# Fitting a nanobody to a cupin domain protein

The surface this nanobody covers has two parts: strands that carry greasy side chains, and loops where polar and charged residues mix with small or nonpolar ones. It belongs to a cupin type-2 domain-containing protein from Corynebacterium, and the sequence may be just one domain of it.

Target: MSFHDVIAAAPAPVDGDGPAVQRLQTADGVNLIAMRFRAGQSLPDHRAAHPILVQCMEGRVRFSVGDRTETLTPGRVAHLPSMVPHRVDADEDSVFLLSMLT

Starting nanobody: QVQLQESGGGVVGPGGSLRLACAFSGRIRGKQYMAWFRQTPGEERDFVAAIDLDDGSPSYGDFVEGRFTITRDNAKNTVNLQMNFLKPEDTADYYCAAFEPTYFILRNEYWGQGTQVTVSS

Predicted complex (target, then binder):
Amino acid sequence: MSFHDVIAAAPAPVDGDGPAVQRLQTADGVNLIAMRFRAGQSLPDHRAAHPILVQCMEGRVRFSVGDRTETLTPGRVAHLPSMVPHRVDADEDSVFLLSMLT
Amino acid sequence: QVQLQESGGGVVGPGGSLRLACAFSGRIRGKQYMAWFRQTPGEERDFVAAIDLDDGSPSYGDFVEGRFTITRDNAKNTVNLQMNFLKPEDTADYYCAAFEPTYFILRNEYWGQGTQVTVSS
């Protein structure tokens, strides 16, 4: 069993266009990655090699796939298949959890 | 620099099979993903299959429906796509691609020239 307090474990914010990133776990079929965004930071279009679940643990981010954009705030989960391009844009200081299903 | 060369495209009847090959060179040290995409004129490239060159784990686009199999031969620096039960809607240009991971994100994309697959009725 592993336990993660994602907000507390998320790394300190960094300067620049993108978030601070910290791997929390690599284990049995899932990789957990925490990210800390300052408002205005983004991850521009990219792909993941595996299916992902994404959640905003604190704050507000926009999650975009093609022309579709969904606002993620706590309580919402998005699923994306492998190799689909997507981007993340933070509207507020945010903590974001990526669960990669390996 | 990664260089990619596809081969094995051609014309086949519905229900037929083709085997595509992608020879690659300039492999970067570390983990690398190889993939096949396809494209019809006027549309974006659709994901077909990917394979992790390190552990051989494959993944597939939904439309594949178990009909295609991606494999690797790291000794020969090739990946192959076995395509079975081909349908006319599989007609497309097929591209080999290589992705260099940065942490958990696939960036630094490299693309081959493509090989045409035509499934005629």

Every structure and binding effect described here is computed, not measured. Residues are numbered sequentially along each chain, not by an antibody scheme. Substitutions are always in the nanobody, whose binding loops are CDR1, CDR2 and CDR3. Each variant is built on the best design so far and compared with it.

## L106→K

L106 lies in CDR3, and its contacts are unknown because the starting design cannot be placed reliably on the target. What happens when this leucine becomes a positively charged lysine?

Result: Predicted affinity is lower. The variant cannot be placed reliably either, so no contact explains the loss, and L106 stays.

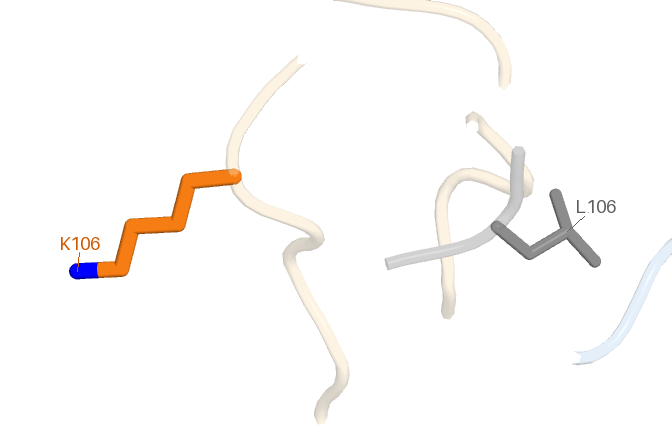
L106→K, with the old binder laid onto the new pose and no target residue in range; close-ups show old side chains gray, new ones orange and target residues blue. Here and below, any dashes link polar atoms that lie close in one sampled model; a bond that most other predictions lack is treated as absent in the text.

## Y33→R, I105→G and R107→W

None of these positions has a known partner. How does the design fare with a charge at CDR1 position 33, no side chain at CDR3 position 105 and a large ring at 107?

Result: The variant ranks worse and is set aside. Its placement remains uncertain, and the three effects cannot be separated.

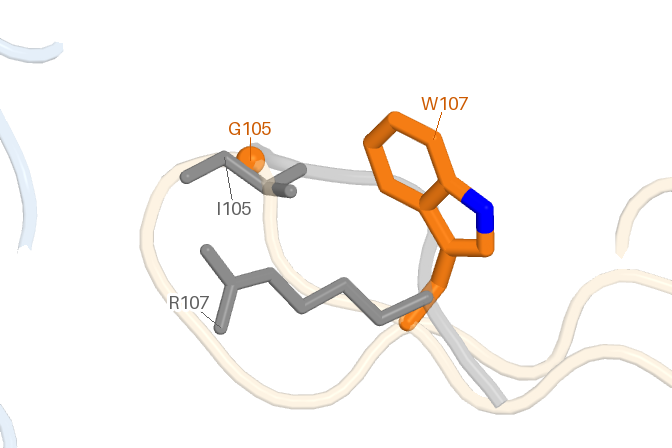
R107→W and I105→G, with the old binder laid onto the new pose and no target residue near enough to draw.

## Y103→R, L106→G and E109→D

These three CDR3 residues also lack known contacts. What comes of trading a ring for a charge, removing the leucine side chain and shortening an acid?

Result: Together they are predicted to weaken binding. There is still no dependable model of the complex to say why, and the starting design stands.

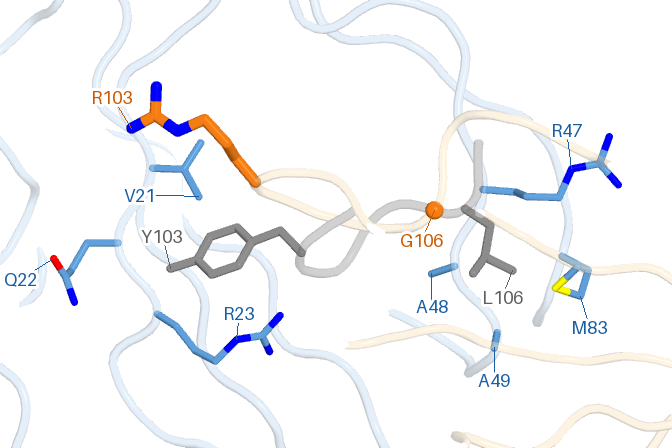
L106→G and Y103→R, with target V21, R23, R47, A49 and M83 among the residues drawn.

## Y33→W and R107→V

Y33 in CDR1 and R107 in CDR3 have no established partners. What do a larger ring and a small nonpolar side chain do in their places?

Result: Predicted binding is improved, and both substitutions carry forward. The nanobody now settles into a credible position, with W33 against target A49 and V107 grazing target H46. A broader ring may cover the alanine better, and losing the arginine may avoid repulsion near target R47, but this variant cannot apportion the credit.

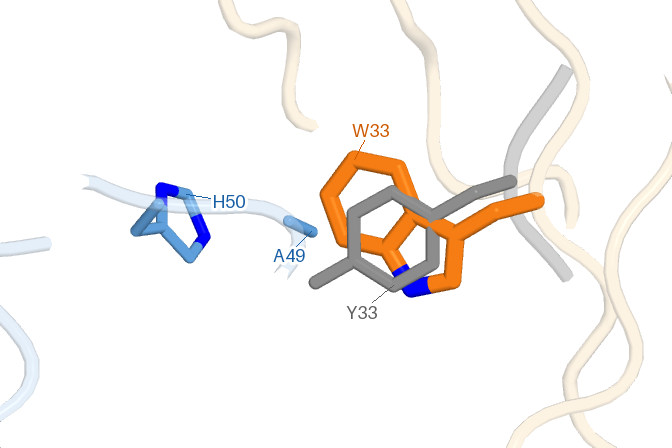
Y33→W beside target A49 and H50.

## W33→V, F104→M and L106→E

W33 rests on target A49. In CDR3, F104 lies against target V21, I33, M35 and L98, while L106 contacts target R47, A49 and M83 and shares a backbone-to-backbone hydrogen bond with R47. How does the interface respond to replacing both rings and making the leucine an acid?

Result: The predicted loss is large, and the variant is dropped. It no longer has a reliable placement. Shrinking two nonpolar contacts while pushing a charge into a third probably costs too much, though no single substitution can be blamed.

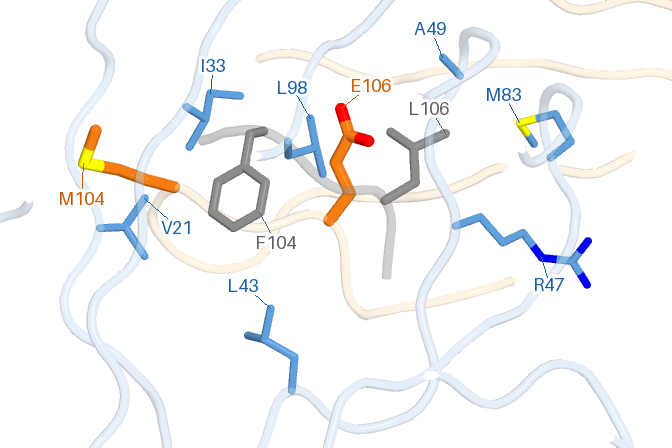
F104→M and L106→E laid onto the earlier design's pose, with target V21, I33, L43, R47, A49, M83 and L98.

## S57→D

S57 in CDR2 makes no lasting contact with the target. What does an aspartate do here?

Result: This substitution is predicted to strengthen binding and is kept. D57 forms a hydrogen bond with target H50. The carboxylate reaches farther than serine's hydroxyl and is a good acceptor for a histidine NH, which likely explains the gain.

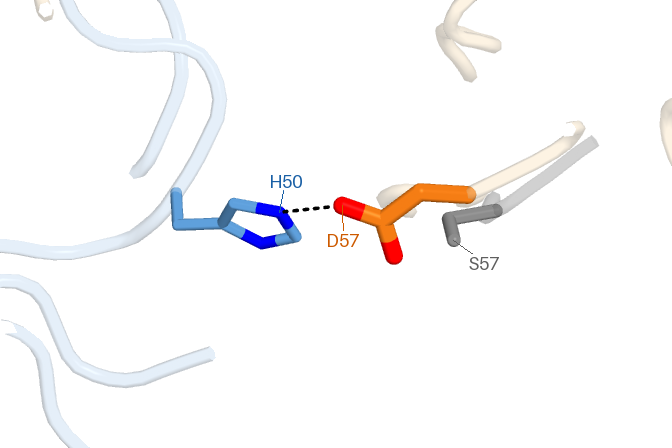
S57→D beside target H50.

## S59→Y

S59, also in CDR2, hydrogen bonds to target S82 and to the backbone of target A49. Tyrosine carries a hydroxyl too, but on a large ring. How does the exchange go?

Result: Predicted affinity is far lower, so S59 stays. Y59 only brushes target A49, both serine hydrogen bonds are gone, and D57 loses its bond to target H50. Nanobody Y103 gains contact with target R23, without making up the difference. The ring probably holds its hydroxyl too far out and displaces the neighboring loop.

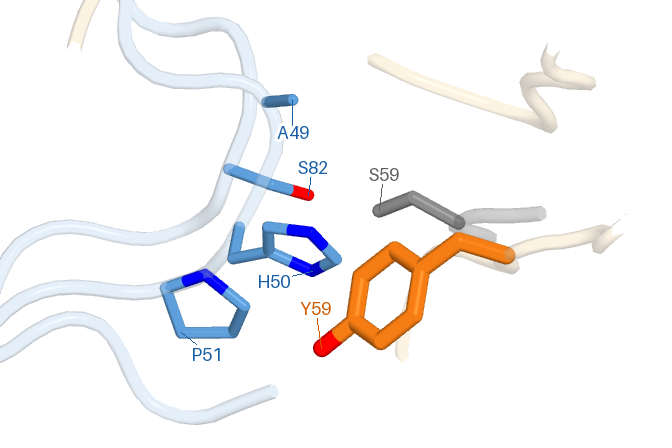
S59→Y with target A49, H50, P51 and S82.

## D57→P, P58→E and I105→T

In CDR2, D57 hydrogen bonds to target H50 and P58 grazes it. In CDR3, I105 leans on target H46. What follows from moving the proline back one place, putting an acid after it and making position 105 polar?

Result: The variant ranks far worse and is discarded. Its position on the target becomes uncertain. Proline cannot replace the aspartate's hydrogen bond and threonine offers less nonpolar surface, so either could contribute, as could an altered loop shape.

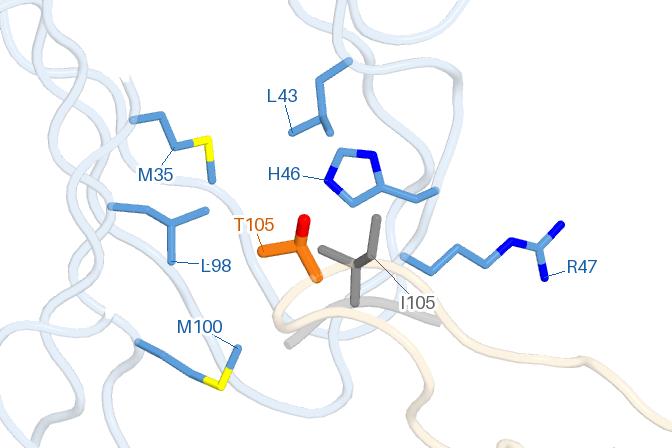
I105→T with target M35, L43, H46, R47, L98 and M100.

## L106→I

L106 touches target R47, A49 and M83, and its backbone bonds to that of R47. Isoleucine has the same atoms but branches closer to the backbone. How much does that matter?

Result: Predicted binding is greatly reduced, and leucine is retained. I106 keeps the backbone bond and the contacts with target R47 and M83, but loses target A49. The spot seems to select for shape as well as greasiness, although one lost contact may not explain so large a drop.

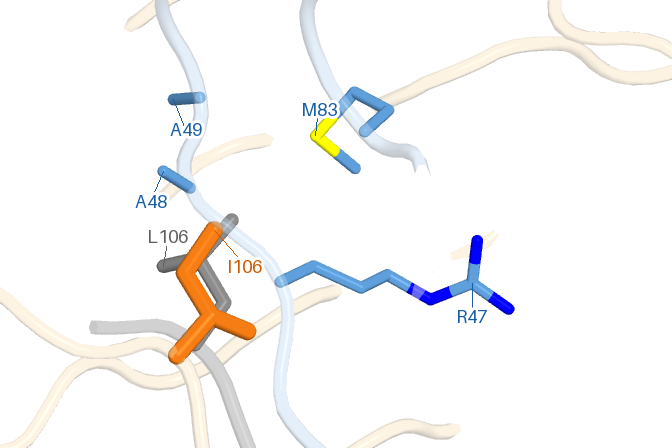
L106→I with target R47, A48, A49 and M83.

## I105→G

I105 sits against target H46. What happens when its side chain is removed and nothing else changes?

Result: A large predicted loss follows, so the glycine is not kept. The complex can no longer be modelled with confidence. Glycine gives up the contact and makes the backbone more flexible, and both may unsettle CDR3.

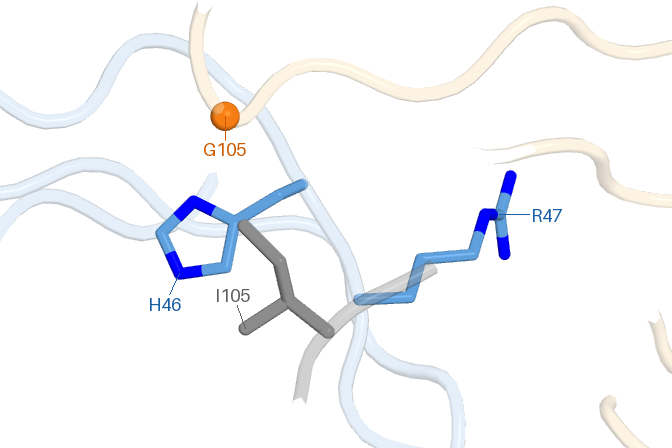
I105→G laid onto the earlier design's pose, with target H46 and R47.

## L106→F

L106 again starts from its contacts with target R47, A49 and M83. How does a larger, aromatic side chain fare among them?

Result: This variant ranks worse, and L106 remains. F106 keeps all those partners and the backbone hydrogen bond, so the contacts do not explain the loss. A flat, rigid ring may simply fit less comfortably.

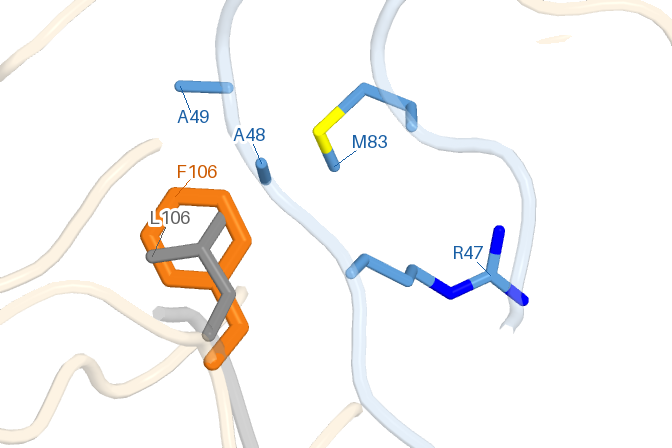
L106→F with target R47, A48, A49 and M83.

## A35→M, P58→L and Y103→F

Nanobody A35 in CDR1 just reaches target M83, P58 grazes target H50, and Y103 in CDR3 rests on target V21. What is the effect of making all three greasier?

Result: Predicted affinity is lower, and none is carried forward. Nanobody M35 now presses on target M83, L58 still grazes target H50, and F103 touches target V21 and R23. However, L106 loses its packing against target R47. The added bulk may shift an existing contact that is worth more than the new ones.

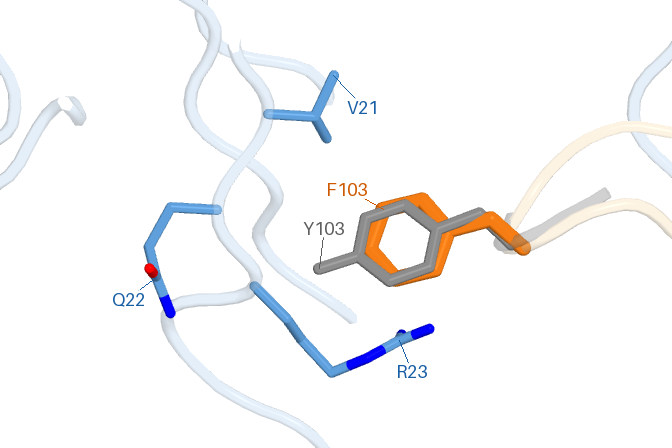
Y103→F with target V21, Q22 and R23.

## I105→M

I105 contacts target H46. What does a longer, unbranched nonpolar side chain do there?

Result: The substitution brings a predicted gain and joins the best design so far. M105 keeps target H46 and also reaches target L43. Methionine's length and flexibility probably let it cover nonpolar surface that isoleucine misses.

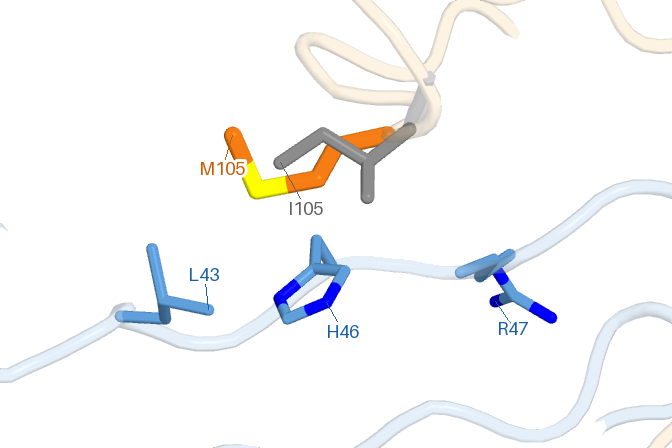
I105→M with target L43, H46 and R47.

## I28→T and D54→N

Neither I28 in CDR1 nor D54 in CDR2 has a persistent partner on the target. Does it matter if one becomes polar and the other loses its charge?

Result: Predicted binding is essentially unchanged, and the pair is not adopted. The new residues also make no lasting contact, which fits the lack of effect.

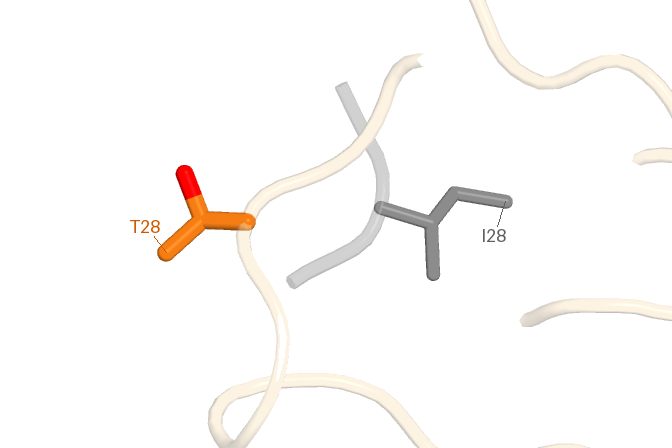
I28→T, with the old binder laid onto the new pose and no target residue near enough to draw.

## I28→T, R29→S and P58→T

I28 and R29 in CDR1 have no regular contact with the target, and P58 only skims target H50. What comes of giving all three small hydroxyl side chains?

Result: The variant ranks better, and all three carry forward. T28 and S29 make no lasting contact and T58 still skims target H50, so the contacts do not account for the gain. A change in loop shape or overall charge is possible.

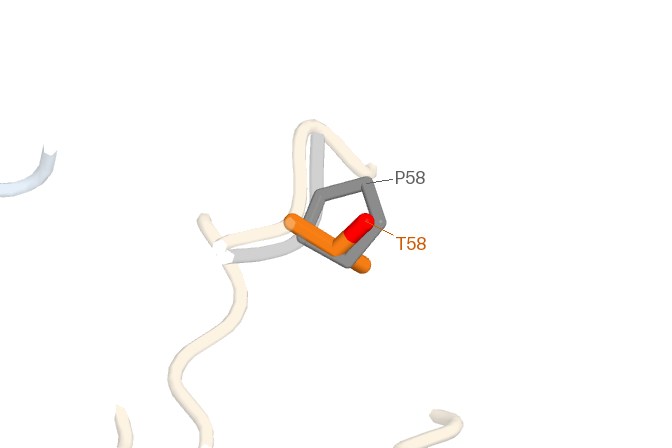
P58→T, with no target residue near enough to draw.

## W33→Y

W33 lies against target A49. What happens when the original tyrosine returns while V107 stays?

Result: The reversal is predicted to weaken binding, so W33 is kept. Y33 still contacts target A49, but its smaller ring probably covers it less fully. This shows that tryptophan has a predicted benefit of its own in the present design.

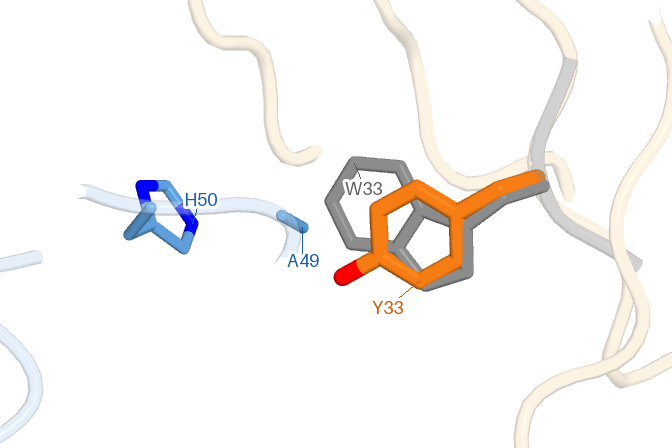
W33→Y beside target A49 and H50.

## M34→V, T102→I and Y103→G

M34 in CDR1 and T102 in CDR3 make no lasting target contact. Y103 now touches target V21 and R23 and hydrogen bonds to the R23 backbone. What follows from two branched nonpolar replacements and removal of the tyrosine side chain?

Result: Predicted affinity is higher, and all three are kept. None of the new residues holds a contact with the target, but V107 now sits firmly against target H46. Glycine may let CDR3 settle differently, though either of the other substitutions could be responsible.

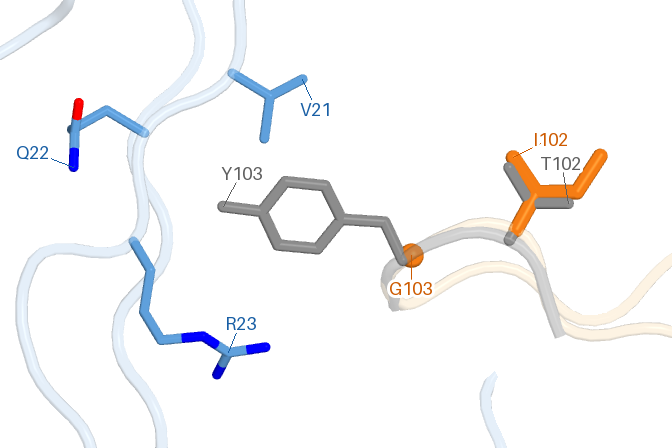
Y103→G and T102→I, with target V21, Q22 and R23.

## F99→Y, M105→H and V107→H

In CDR3, F99 contacts target R47 and M83, M105 contacts target L43 and H46, and V107 rests on target H46. How does the design respond when each can form a side-chain hydrogen bond?

Result: Predicted binding is sharply reduced, and the variant is dropped. Y99 bonds to target R47 and H105 to target H46, but position 105 loses target L43, and H107 only brushes target D45 and H46. F104 also leaves target M35, L43 and L98 and meets target R23. The new hydrogen bonds apparently cannot pay for the lost nonpolar packing.

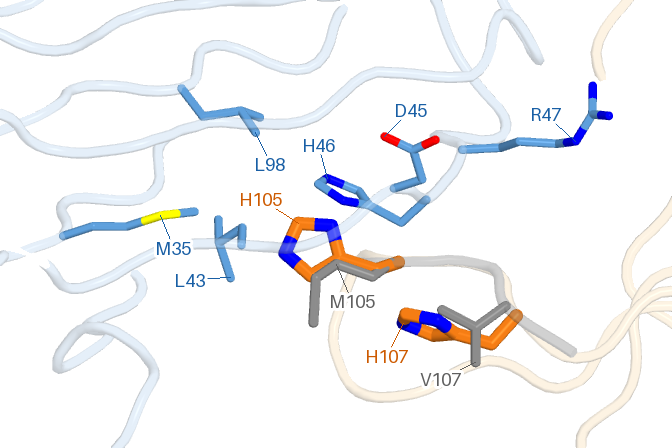
M105→H and V107→H with target M35, L43, D45, H46, R47 and L98.

## The design and its target

The best design overall carries I28→T, R29→S, Y33→W, M34→V, S57→D, P58→T, T102→I, Y103→G, I105→M and R107→V. It ranks far better than the start, and its interface is modelled with confidence.

Final nanobody: QVQLQESGGGVVGPGGSLRLACAFSGRTSGKQWVAWFRQTPGEERDFVAAIDLDDGDTSYGDFVEGRFTITRDNAKNTVNLQMNFLKPEDTADYYCAAFEPIGFMLVNEYWGQGTQVTVSS

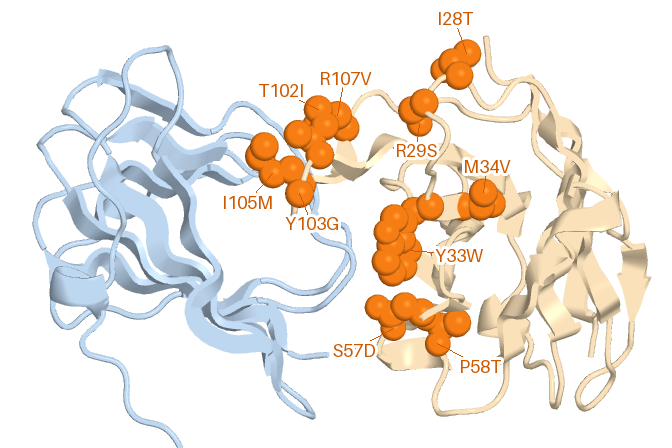
The whole final complex, with the target pale blue, the binder pale orange and side chains that differ from the start as orange spheres.

The predictions favor a nonpolar stretch of CDR3 at the center of the interface. F104 covers target I33, M35, L43 and L98, though it is never varied alone. Position 105 does best with a long, flexible methionine reaching target L43 and H46, with V107 also against H46. Position 106 favors leucine, which fits target R47, A49 and M83 while its backbone bonds to R47.

Around this core, the predictions favor tryptophan at 33 over target A49, aspartate at 57 for target H50, and a small serine at 59 for target S82 and the A49 backbone. The model also places F99 against target R47 and M83, framework F37 and F47 against target M83, and E109 in a salt bridge with target R47, though none of these is tested alone.

The changes to avoid, by these predictions, are a bulky ring at 59, glycine at 105, even close relatives of leucine at 106, and polar substitutions that gain hydrogen bonds at the expense of the nonpolar core.